Side-chain replacements in a minibinder against a hemerythrin domain protein

The target was a hemerythrin domain-containing protein from Comamonas.

Target sequence: MNIDKFKADHLAILSGIQRLRDLTRLGVPAADEIAAALVKFSTTIRLHLAAEDKFLYPSLEKSQDPQIVAMSQRFEREMADIAQRFMAFARNWNVGAKIAADFDGFRRAANLTLKPVWDRMQQENREFYPRIEAM

Starting binder sequence: DELSEPEKIILSLIEEFAEFLAEAYEFFQNLGDEAASSSSSSSSDGDPDGDDPNGDSPDKSLKLFLDLVEMQLKNLIEVIELIKQ

All structures and effects on binding are a prediction model's presumably reasonable estimates, and none was measured.

The first design made the binder replacements G55A + N75H. G55 lay in a loop without lasting target contact, while N75, in helix 2, hydrogen-bonded to target K5. Predicted affinity was far lower than for the starting binder, which remained the current lead. The altered binder could not be placed reliably on the target, leaving no contacts to show which replacement was responsible.

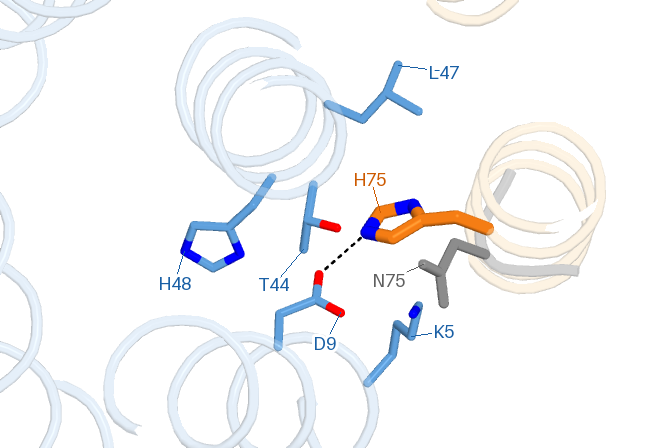
N75H is shown with target K5, D9 and L47, with the old side chain gray, the new one orange and target residues blue. Each close-up shows one of several predicted models, with close polar atoms joined by dashes; the text counts only contacts that most of the models share.

The next design was A24D + Q72T + N75H. A24, in helix 1, had only grazed target V39 and T43; in helix 2, Q72 had hydrogen-bonded to target T43 and T44, and N75 to target K5. This combination came out ahead in the prediction and became the current lead. D24 formed a salt bridge with target R46, T72 and H75 rested against target L47, and H75 hydrogen-bonded to target K5 and D9. Binder F17 also reached that leucine, while binder E16 lost its bridge to target R46. Fuller burial of the leucine plausibly helped, although no replacement could be credited alone. The earlier loss therefore reflected either G55A or the histidine's need for these companions.

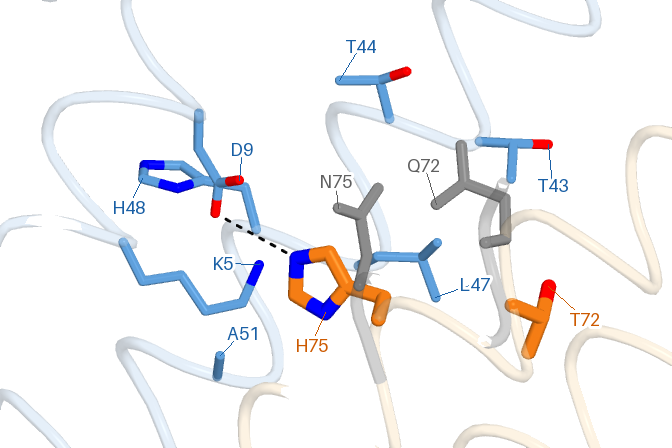
N75H and Q72T are shown with target K5, D9, T43, T44 and L47.

S12L + I83V changed a helix 1 serine that hydrogen-bonded to target K54 and a helix 2 isoleucine that lay against target F55. Predicted affinity hardly moved, and neither replacement was kept. L12 and V83 touched the same partners, suggesting that the hydrogen bond was dispensable and that a smaller aliphatic group could serve beside the ring.

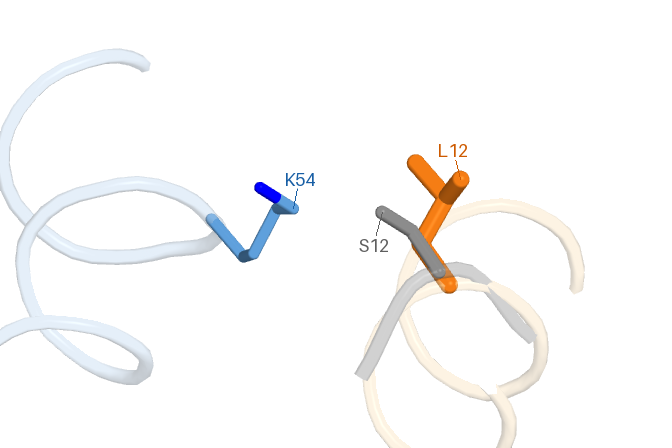
S12L appears beside target K54.

In I9S + E78D, the helix 1 isoleucine had touched target K54 and F55, and the helix 2 glutamate had formed a salt bridge with target K5. The calculation strongly disfavored the pair, and it was dropped. S9 still met target F55 and hydrogen-bonded to the backbone of target K54. D78 touched target K5 without the bridge, and binder V79 lost target A51. Aspartate may have been too short for the ion pair, or serine too small and polar to cover the ring.

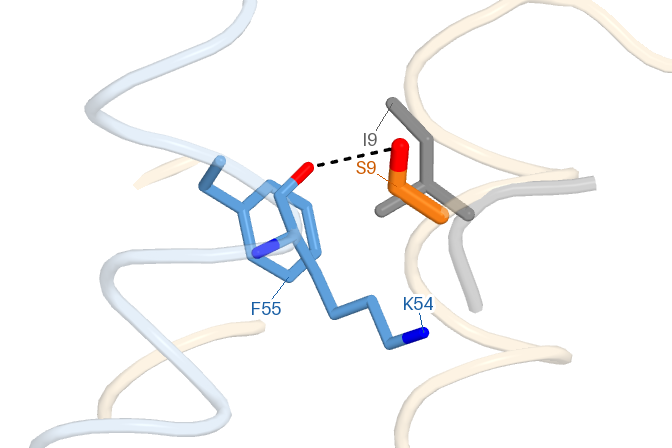
I9S is drawn with target K54 and F55.

D24N + M71L + V79A altered the aspartate paired with target R46 and two helix 2 residues: M71, against target K40 and T43, and V79, against target A51. The result was a much poorer predicted binder and was discarded. No dependable binding arrangement emerged. Removing a charge while shortening nonpolar side chains could have weakened both helices' hold, but the effects were not separable.

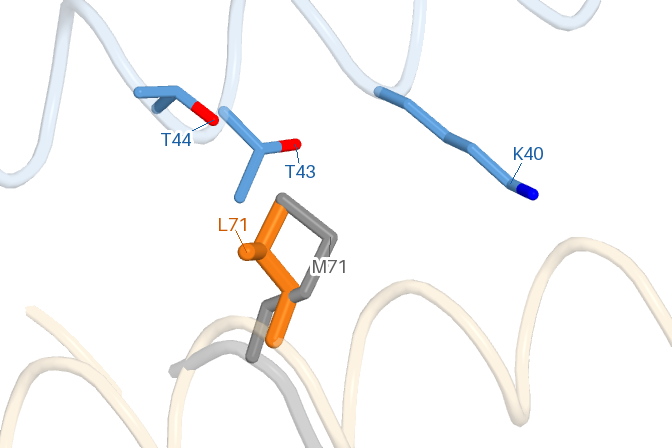
M71L is shown with target K40, T43 and T44.

L13N + F17N put amides on successive turns of helix 1, where L13 had contacted target K54 and F17 target L47. This design fell far behind the current lead in the prediction. Its position on the target was uncertain. Asparagine is costly to remove from water and a poor helix former, so both the interface and the helix may have suffered.

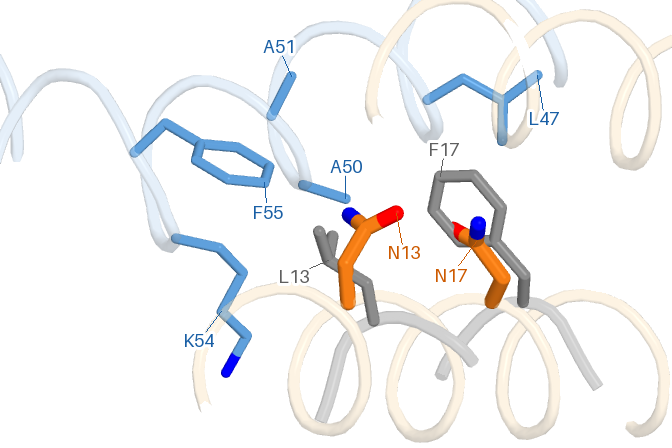
L13N and F17N appear with target L47, A50 and K54.

D1S + F17Y changed the binder's N-terminal residue, which had no regular partner, and the phenylalanine resting on target L47. Predicted affinity was higher, making this the current lead. Y17 preserved the nonpolar contact and added a hydrogen bond to the backbone of target L47, while binder L82 gained contact with target N2. Since S1 remained unengaged, the tyrosine hydroxyl seemed the likelier cause, though it was not tested alone.

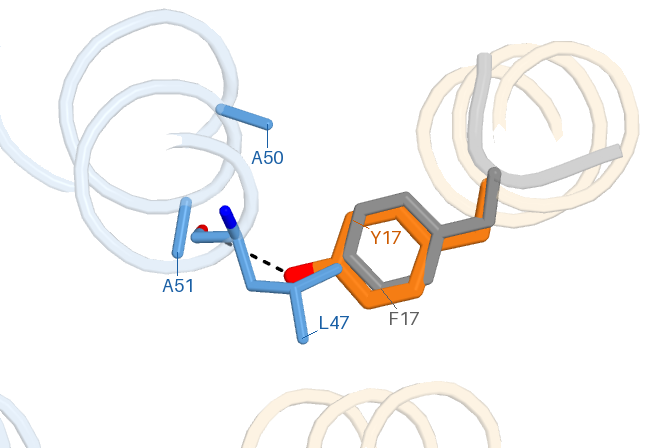
F17Y is drawn with target L47, A50 and A51.

Y17K + H75Q + L82I followed. Y17 had engaged target L47, H75 had touched target K5 and L47 and hydrogen-bonded to target D9, and L82, late in helix 2, had met target N2, F6 and F55. The set was predicted to diminish binding greatly and was not retained. Without a trustworthy complex, the reason was conjectural, but losing both rings around the target leucine was a plausible one.

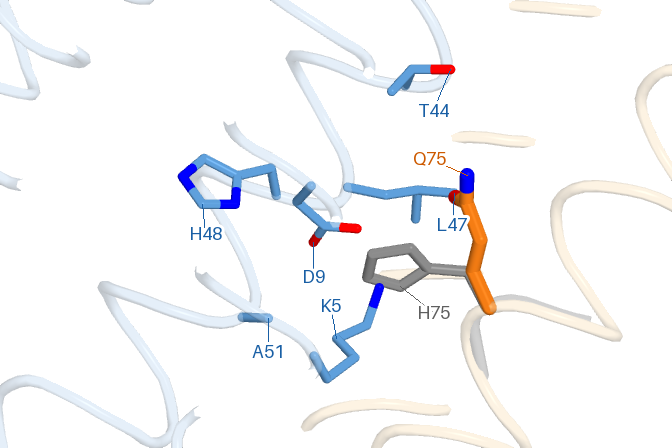
H75Q is shown among target K5, D9, T44 and L47.

Of the residues changed in P6K + I9T + I77L, only I9 had a consistent partner, target F55; P6 in helix 1 and I77 in helix 2 had none. The calculation showed no real preference, so the current lead stood. T9 kept the ring contact, and K6 and L77 stayed out of the interface. Threonine, unlike serine, shares isoleucine's branching and has a methyl group, which may have sufficed.

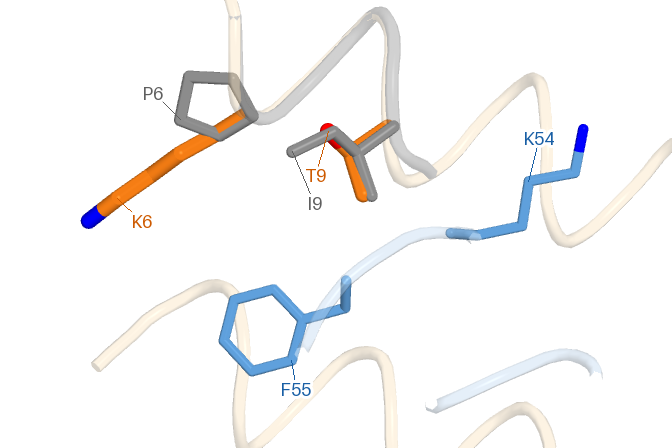
I9T and P6K appear with target K54 and F55.

E16A + D67E replaced a helix 1 glutamate that brushed target A50 and K54 and a helix 2 aspartate salt-bridged to target K40. The design came out about level in the prediction and was not adopted. E67 maintained the bridge, suggesting that either acid could reach, and A16 only skimmed target K54. A new ion pair between binder E5 and target K62 brought no evident net gain.

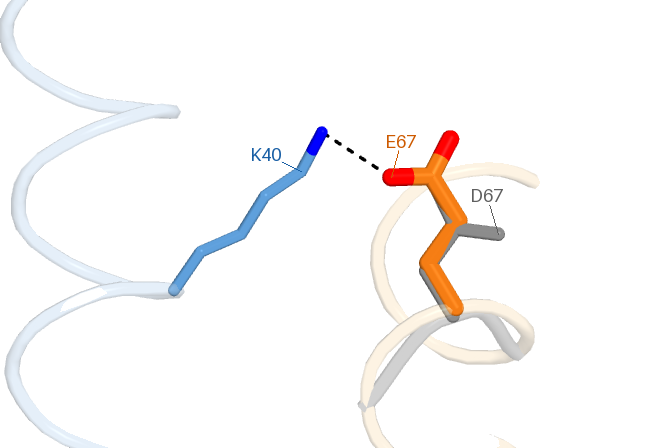
D67E is drawn beside target K40.

S12A + S57K removed the hydroxyl bonded to target K54 and changed a helix 2 serine outside the interface. Predicted binding was essentially unaltered, as was the current lead. A12 lay against the target lysine, and K57 found no partner. A hydrogen bond to a flexible lysine competes with water, which could explain why it seemed worth so little.

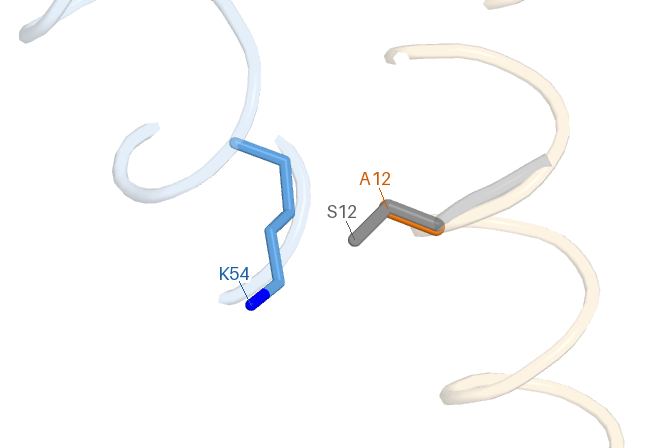
S12A is shown next to target K54.

In F28I + L64G, the helix 1 phenylalanine had no persistent target contact, whereas the helix 2 leucine sat against target A36, V39 and K40. Predicted affinity was much lower, and the pair was set aside. Neither new residue engaged the target, and binder D67 lost its close packing with target K40. Glycine probably left a nonpolar patch uncovered and loosened the helix, although F28I might also have disturbed the binder's fold.

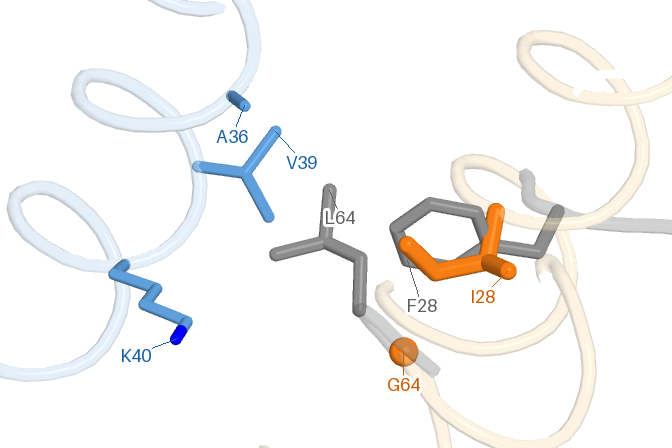
L64G and F28I appear with target A36, V39 and K40.

I9T + S12A brought together two earlier helix 1 replacements, at the contact with target F55 and the hydrogen bond to target K54. The design was neither favored nor disfavored by the calculation and was not carried forward. T9 and A12 each leaned on the original partner, again suggesting some latitude at this end of the helix.

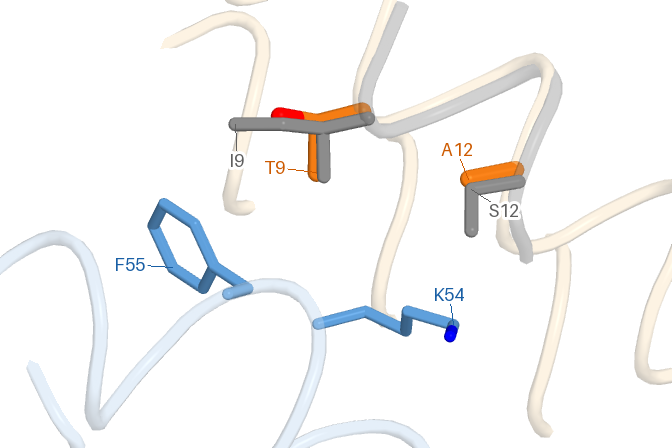
I9T and S12A are drawn with target K54 and F55.

S12A + D45A changed the serine bonded to target K54 along with a loop aspartate that lacked a target partner. It was about as good a predicted binder as the current lead, which stayed in place. A12 again touched the lysine and A45 remained unengaged, so that loop charge appeared unimportant.

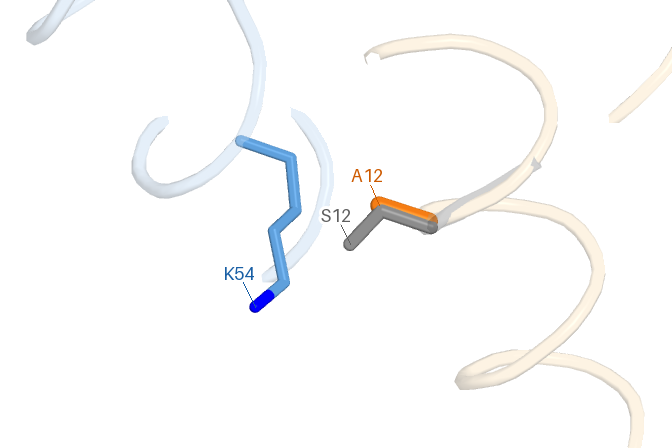
S12A appears alongside target K54.

L62I + E70I + T72Q lay wholly in helix 2, where T72 had touched target L47 and the other two residues had no stable target contact. The design came out behind in the prediction and was dropped. Q72 contacted target T43 and L47, but binder Y17 lost its hydrogen bond to the target backbone. The longer side chain may have shifted the tyrosine, though I62 and I70, still outside the interface, could have acted through the fold.

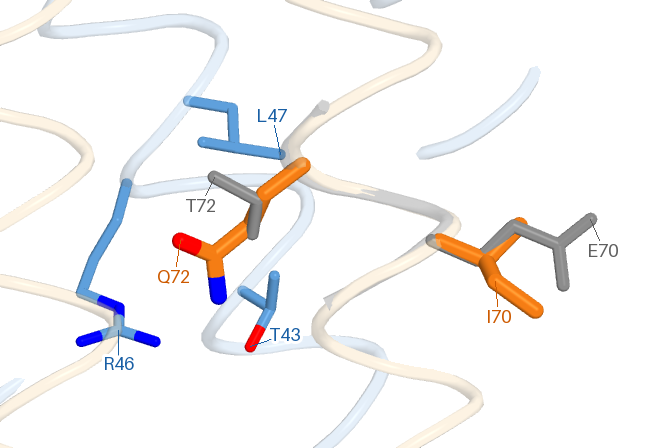
T72Q and E70I are shown with target T43, R46 and L47.

S12D + T72Y + I83L altered residues that had met target K54, L47 and F55, respectively. The calculation heavily disfavored this design, leaving the current lead in place. Those partners were retained, and Y72 also touched target T43 and hydrogen-bonded to target R46. However, D12 lacked the serine's hydrogen bond, binder Y17 lost its backbone bond, and binder V79 parted from target A51. Bulk at position 72 may have wedged the surfaces apart, though its effect was not isolated.

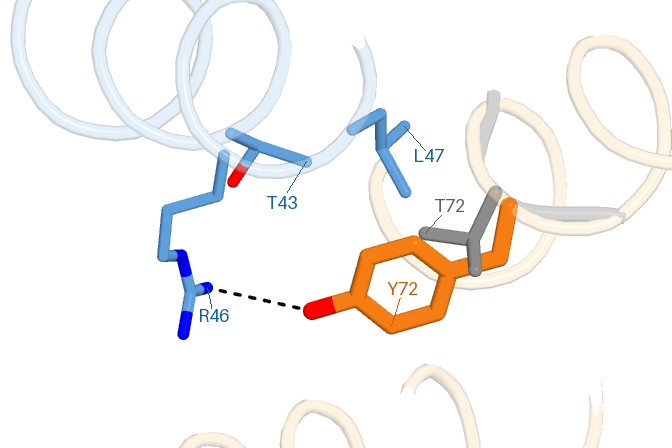
T72Y is drawn with target T43, R46 and L47.

In E16A + Y17Q + H75Q, E16 had been at the fringe of target A50 and K54, while Y17 and H75 had both touched target L47, hydrogen-bonding to its backbone and to target D9, respectively. The replacements were predicted to diminish binding sharply and were not kept. A16 had no partner, Q17 touched the leucine without the hydrogen bond, and Q75 traded the histidine's contacts for a bond to target T44. Binder F20 lost target L47 and A50. Because E16A had been tolerated earlier, the glutamines were the likelier cause.

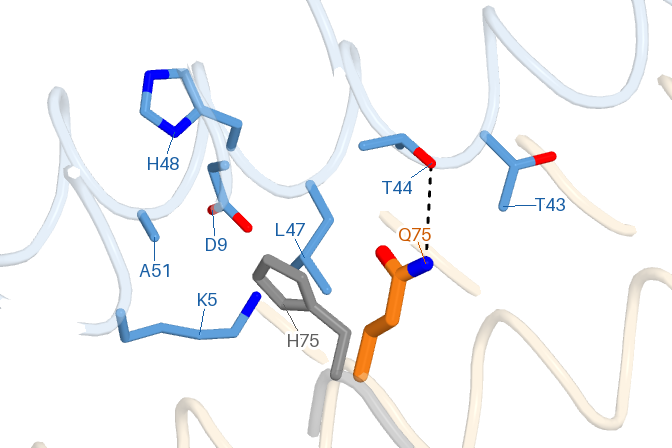
H75Q appears with target K5, D9, T44 and L47.

The best design overall carried D1S + F17Y + A24D + Q72T + N75H. It was a far better predicted binder than the start, with a confidently modelled interface.

Final binder sequence: SELSEPEKIILSLIEEYAEFLAEDYEFFQNLGDEAASSSSSSSSDGDPDGDDPNGDSPDKSLKLFLDLVEMTLKHLIEVIELIKQ

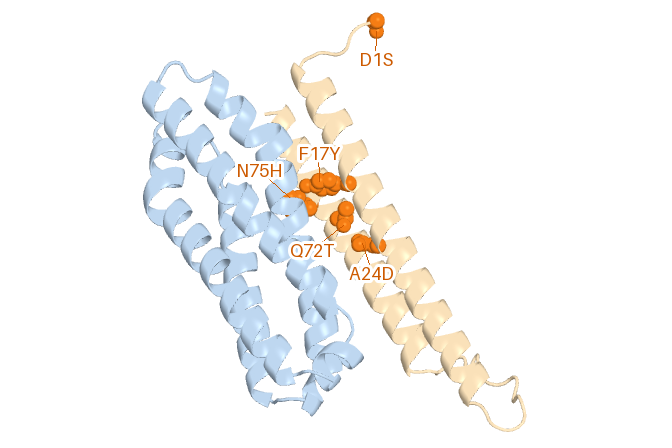
The whole final complex is shown with the target pale blue, the binder pale orange and side chains that differ from the start as orange spheres.

The predictions favored a binder that surrounded target L47 with tyrosine at position 17, phenylalanine at 20, a compact threonine at 72 and histidine at 75. The tyrosine and histidine combined that cover with hydrogen bonds to the target backbone and target D9. Nonpolar side chains extended the interface, with binder L64 and L68 at target V39 and K40, binder M71 at target T43, binder L13 at target K54, binder V79 at target A51, and binder I9, L82 and I83 at target F55. Acids at binder positions 24, 67 and 78 paired with target R46, K40 and K5, respectively.

The calculation tolerated threonine at binder position 9, alanine or leucine at 12, glutamate at 67 and valine at 83. It disfavored designs that replaced the rings at 17 and 75 with flexible polar groups, enlarged residue 72, stripped nonpolar bulk from 13, 64 or 79, neutralized the acid at 24, or combined serine at 9 with a shorter acid at 78. Each of these warnings came from replacements made together, so it applied more firmly to the combination than to any single position.